Reviewing a nanobody against a DUF4440 domain-containing protein

Target, a DUF4440 domain-containing protein from Pseudomonadota: MPSHVETLIALECSLHEPQIRCSAERLGARLHEQFREFGRSGAVYNRLSILAQVANADVQPTIWAQDFALETLSDDLALLTYRSAHIDQNGQLHRHTNRSSLWQWTDDGWQMRFHQGTPTEAFEKKTTEIGPHCVNGLT

Starting nanobody: QVQLVESGGGLVQAGGSLRLSCAASGSPVSSLNLGWYRQAPGKQRELVAAIFSSGFTAYADSVKGRFTLSRDNAKNTVYLQMNSLKPEDTAVYYCNVKRDDDYWGQGTQVTVSS

Computed backbone of the complex, before any changes:
């Protein structure tokens, strides 16, 4: 039976999927009305601007994510951290990023309240994983 | 090559209403993800409302409940109905299909007097 960690990892991973990212309705359902993001470029987004940004993206990347850790801060608030990268056609990682997401339980379920990406050094892709990974858009 | 032309701005007293139009050519408006932006003097341009090709709409907190998007496919036009206007809504309003687009039209001036 899923715990908060398994549930929030699954929700985070679903936001990497192209069919969810390209749908303003589906992506918006997972974002708190007060959502903010500091992107890895330093750009600042709110709920409306992130919906507009990802809905208009010409290319949806294949995103790899690993090293998930969850810290429950209260009954309705959790901090999820992980590392992500884009996967190219040769299976190589680039755009390595440290990620943090603050998830808040609401009447509409878990919604992301805050997200930050920070560029980081390359890390090795884990081939054997004890916890979940996310690979989206790769077939 | 979509072209967008804003109109419908004007001077209105606080509490009043205006309807802005964004007339599109070159693509059906039903295929566009279209945003309304505004820029007050000395401030950065901000996205205040968006209508997506699916028909889904989203609004900035500052305008939610007061502004409503609609779409008329026959006229190839998106409308922004602005109700309960406040002096802080005073700005030049623009419609555009991309936040990062370097090309912006002339916009339409909305001035709300107290």
């Amino acid at each position: 039976m899923p715990s908060h960690v398994e549930t929030l990892i699954a929700l985070e991973c679903s936001l990497h999927e192209p069919q969810i990212r390209c749908s303003a309705e589906r992506l918006g359902a997972r974002l708190h009305e007060q959502f903010r993001e500091f992107g890895r470029s330093g750009a600042v987004y709110n709920r409306l601007s992130i919906l507009a940004q990802v809905a208009n993206a010409d290319v949806q990347p294949t995103i790899w994510a690993q090293d998930f850790a969850l810290e429950t801060l209260s009954d309705d608030l959790a901090l999820l951290t992980y590392r992500s990268a884009h996967i190219d056609q040769n299976g190589q990682l680039h755009r390595h990023t440290n990620r943090s997401s603050l998830w808040q339980w609401t009447d509409d379920g878990w919604q992301m309240r805050f997200h930050q990406g920070t560029p980081t050094e390359a890390f090795e892709k884990k081939t054997t994983e004890i916890g979940p990974h996310c690979v989206n858009g790769l077939t | 090559q979509v072209q967008l032309v804003e109109s419908g701005g004007g001077l209105v007293q606080a509490g009043g209403s205006l309807r802005l139009s964004c007339a599109a050519s070159g693509s059906p408006v039903s295929s566009l993800n279209l945003g309304w932006y505004r820029q007050a003097p000395g401030k950065q341009r901000e996205l205040v409302a968006a209508i997506f090709s699916s028909g889904f709409t989203a609004y900035a907190d500052s305008v939610k409940g007061r502004f409503t998007l609609s779409r008329d496919n026959a006229k190839n036009t998106v409308y922004l109905q602005m109700n309960s206007l406040k002096p802080e809504d005073t700005a030049v309003y623009y419609c555009n299909v991309k936040r990062d687009d370097d090309y912006w039209g002339q916009g339409t001036q909305v001035t709300v007097s107290s």

The site is mostly helical, comprising target A24 and E25 and a stretch from R47 to N56, with E33 and D58 in loops. At the start, binder F52 and F56 in CDR2 lie against the helices, and N33 in CDR1 hydrogen-bonds to target N56. From the framework, L47 rests on target L48 and K64 forms a salt bridge with target E33. Numbering is sequential along each chain and follows no antibody scheme. Every structure and outcome here is a computational prediction, not a laboratory measurement.

The first mutant, D100G, replaces a CDR3 aspartate that has no stable contact with the target. The predicted effect is positive, and the replacement is kept. G100 just grazes target D58, while binder N33 stops packing against target N56. Removing a negative charge near D58 may help, as may the backbone freedom of glycine.

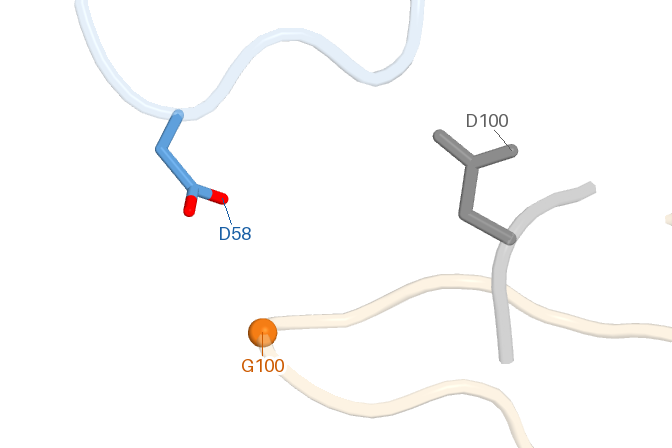
D100G near target D58, with the old binder laid onto the new pose, the old side chain in gray, the new residue in orange and the target in blue. Dashes in these pictures mark polar contacts in a single prediction; the text follows the consensus of the predictions, so the two can differ.

F52W enlarges the CDR2 ring that lies against target A24, L51, A52 and A55. This too has a positive predicted effect, and the mutant becomes the best design so far. W52 retains A24, L51 and A55, gives up A52 and gains a hydrogen bond to target N56, while binder K98 loses a contact with that asparagine. Tryptophan probably suits the spot because it both covers a nonpolar patch and offers a ring NH to a polar neighbour.

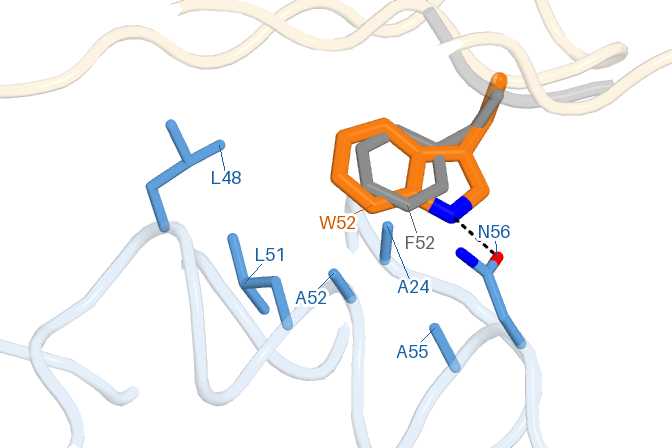
F52W among target A24, L48, L51, A52, A55 and N56.

F56D puts an aspartate where the binder's phenylalanine rests on target A24 and E25. The predicted effect is strongly negative, so F56 stays. The mutant cannot be placed reliably on the target, leaving its contacts unknown. Losing the ring is a likely cost, and an acid near E25 could add repulsion.

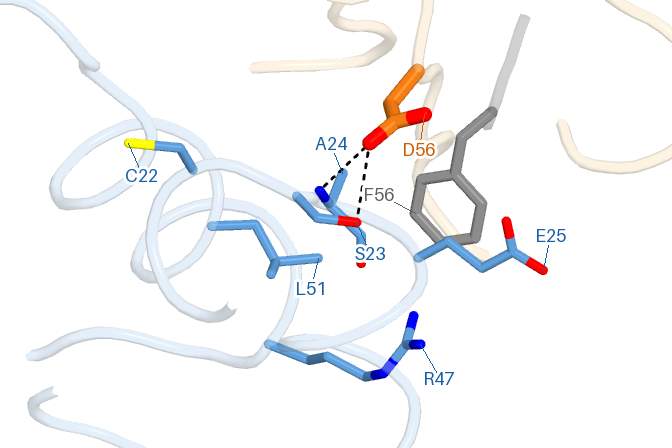
F56D with target A24, E25, R47 and L51 nearby.

In CDR3, R99K exchanges an arginine with no lasting target contact for another positive residue. The prediction hardly moves, and R99 is retained. Lysine finds no steady partner either, which suggests that this side chain contributes little to the interface.

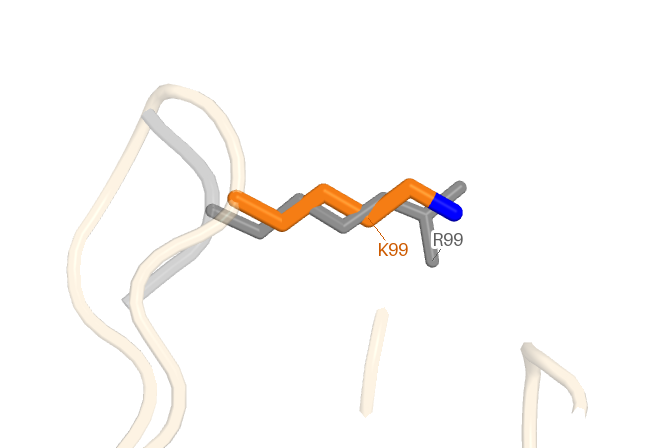
R99K, with no target residue close enough to be drawn.

Y59F removes the hydroxyl from a CDR2 tyrosine that only brushes target L48. The predicted effect is neutral, and the replacement is not adopted. Phenylalanine makes the same glancing contact, so the hydroxyl appears to matter little.

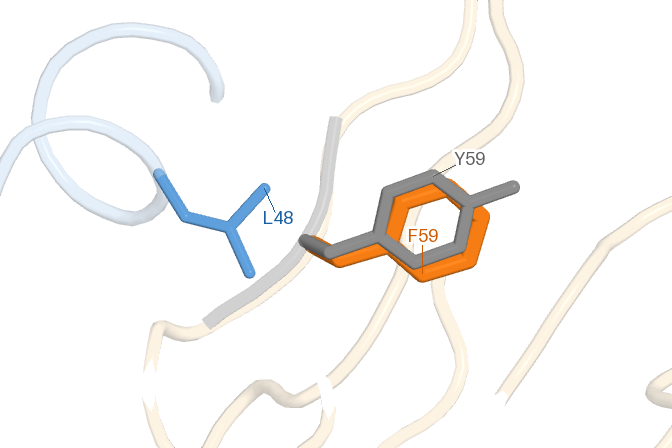
Y59F beside target L48.

N33T replaces the CDR1 asparagine that hydrogen-bonds to target N56. Against the best design so far, the predicted effect is sharply negative, and N33 stays. Threonine still hydrogen-bonds to N56 and also packs against it, so the contacts do not explain the loss. The particular geometry of the asparagine amide may be important.

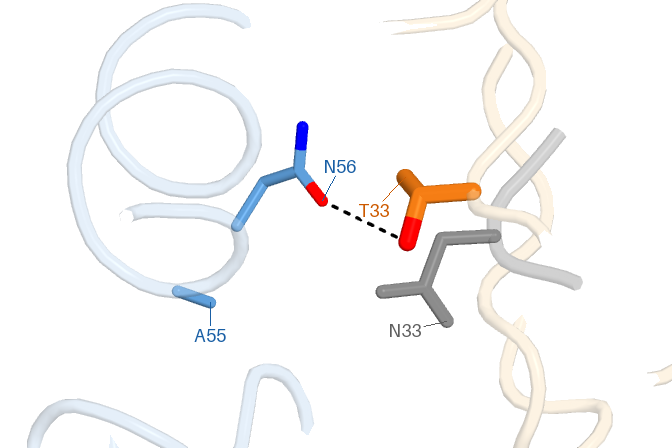
N33T next to target A55 and N56.

W52M substitutes methionine for the binder tryptophan that covers target A24, L51 and A55 and hydrogen-bonds to N56. A large negative effect is predicted, and W52 remains. No dependable pose emerges for this mutant. Methionine is hydrophobic but flexible and narrow, and probably cannot supply the broad, flat surface that phenylalanine and tryptophan share.

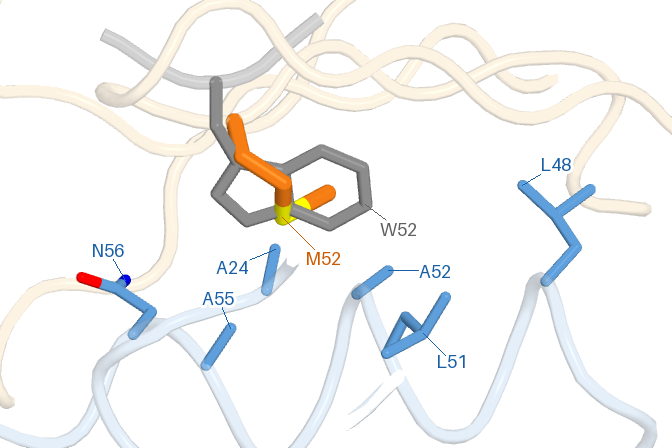
W52M among target A24, L48, L51, A52, A55 and N56.

K98N shortens and neutralizes a CDR3 lysine that, at this stage, has no consistent target contact. The predicted effect is negative, so the lysine is kept. The asparagine makes only faint contact with target N56. The contacts offer no clear cause, though lysine's reach or its positive charge in the vicinity of target D58 might be useful.

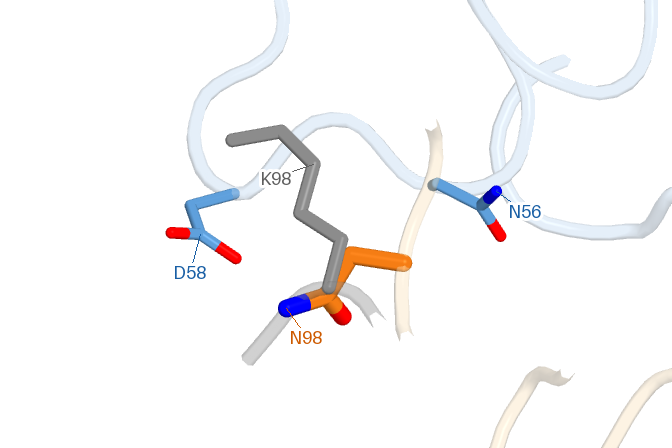
K98N near target N56 and D58.

A50W places a large ring at a CDR2 position where alanine scarcely reaches target L48. Here the predicted effect is positive, and W50 joins G100 and W52 in the best design so far. The new tryptophan lies against target A52 and N56 and hydrogen-bonds to N56. Elsewhere, binder K98 packs against N56 again, and binder K64 is no longer close to the like-charged target R47. The ring probably fills space that alanine leaves empty, although these other shifts may contribute.

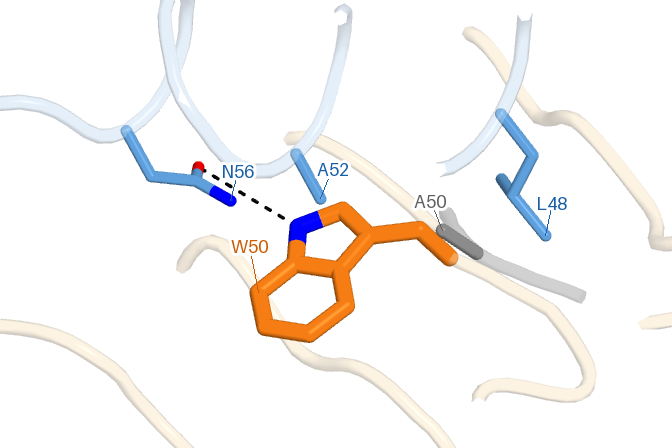
A50W with target L48, A52 and N56.

F56I trades the binder ring over target A24 and E25 for a branched aliphatic side chain. The effect is predicted to be strongly negative, and the mutant is set aside. As with aspartate, its pose is too uncertain to read. Since isoleucine is uncharged, the two results together point to the missing ring more than to charge alone.

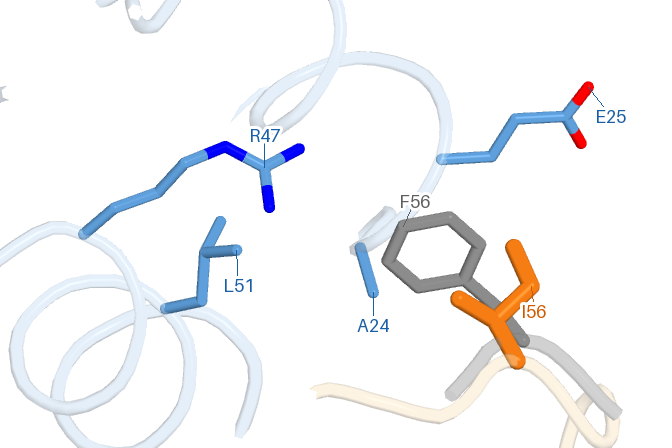
F56I facing target A24, E25, R47 and L51.

D101N removes the charge from a CDR3 aspartate that has no steady partner on the target. Essentially no change is predicted, and D101 stays. Asparagine does not engage the target either. Removing negative charge from this loop therefore seems to bring no general benefit.

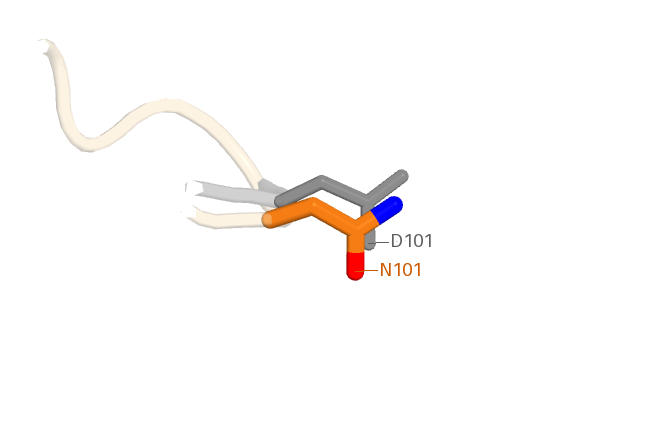
D101N, with no target residue near enough to show.

R99K is tried again, now in the design carrying W50, where the arginine lightly touches target D58. The predicted effect is again neutral, and arginine is retained. Lysine has no stable target contact, and binder W50 loses its hydrogen bond to target N56. Neither that bond nor the light touch on D58 appears decisive.

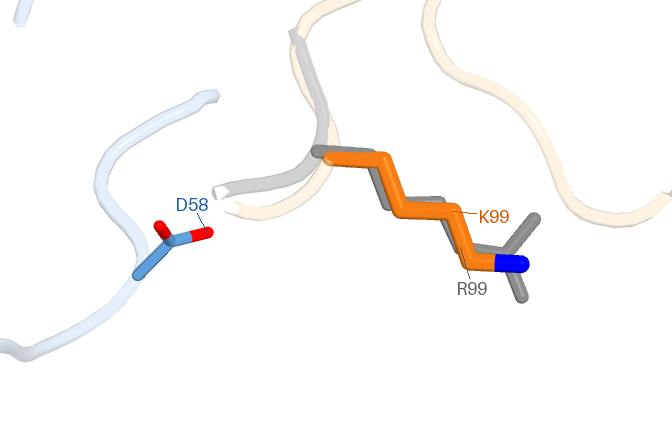
R99K near target D58.

Y59F is also revisited with W50 present, the binder tyrosine still grazing target L48. The mutant comes out level with the best design so far and is not carried forward. F59 grazes L48 in the same way, and the hydrogen bond from W50 to target N56 again disappears. This suggests that W50 helps more through packing than through that bond.

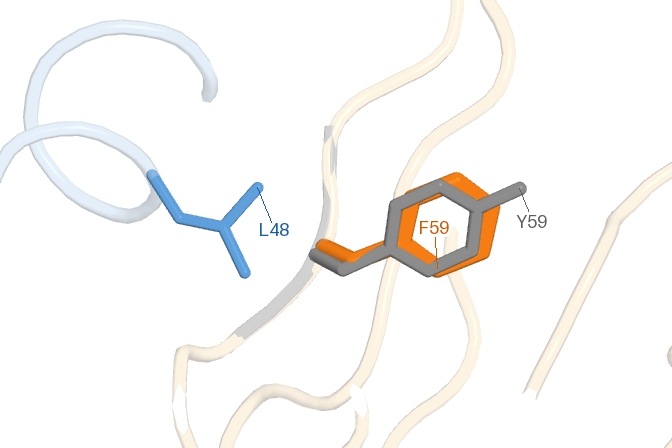
Y59F alongside target L48.

N33R puts a long, positive side chain in place of the binder asparagine that hydrogen-bonds to target N56. The predicted effect is large and negative, so N33 is kept. Arginine packs against N56, hydrogen-bonds to its backbone and forms a salt bridge with target D58. These apparently favorable contacts do not account for the result. Taken with threonine, it suggests that the position depends on asparagine's size and shape in a way that added contacts cannot offset.

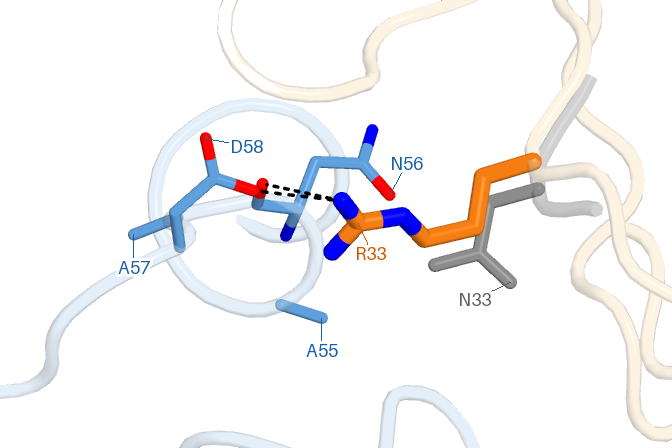
N33R beside target A55, N56, A57 and D58.

F56M introduces a flexible, nonpolar side chain where the binder's phenylalanine sits on target A24 and E25. Its predicted effect is strongly negative, and F56 remains. Methionine reaches the same residues, so a change of partners is not the explanation. A flat, rigid ring probably fits this surface more closely, which agrees with the aspartate and isoleucine results.

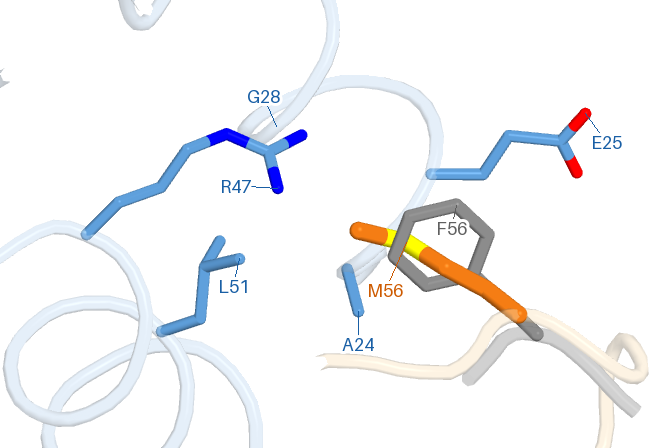
F56M with target A24, E25, G28, R47 and L51.

The best design overall carries A50W, F52W and D100G: QVQLVESGGGLVQAGGSLRLSCAASGSPVSSLNLGWYRQAPGKQRELVAWIWSSGFTAYADSVKGRFTLSRDNAKNTVYLQMNSLKPEDTAVYYCNVKRGDDYWGQGTQVTVSS

Together, these replacements have a strongly positive predicted effect relative to the start, and the interface is modelled with confidence.

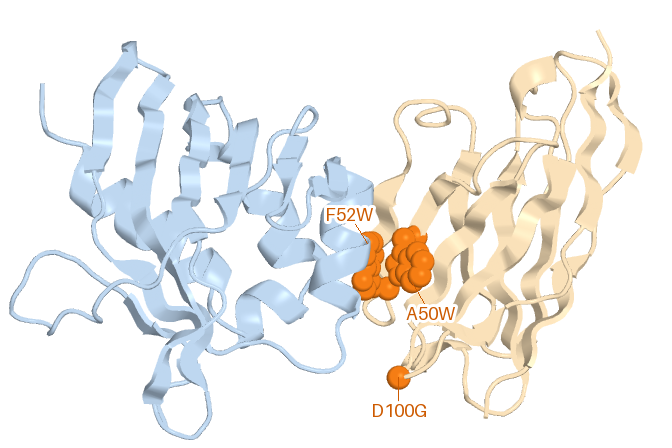
The whole final complex, with the target in pale blue, the binder in pale orange and the replacements A50W, F52W and D100G as orange spheres.

For this target, the predictions favor an aromatic CDR2 face laid over the helices. Binder W50 covers target A52 and N56, W52 covers target A24, L51 and A55, and F56 sits on target A24 and E25. Framework L47 extends the packing to target L48 and S49. Target N56 is the polar centre of the site, making hydrogen bonds with binder N33, W50 and W52 and packing against binder K98. Among the residues tried, asparagine is preferred at binder position 33, lysine at 98 and glycine at 100, where the backbone hydrogen-bonds to target D58 in the final model.

The predictions argue against giving up the rings at binder positions 52 and 56, even for hydrophobic side chains, and against threonine or arginine at 33 and asparagine at 98. Conservative replacements at binder positions 59, 99 and 101 are tolerated but offer no predicted gain.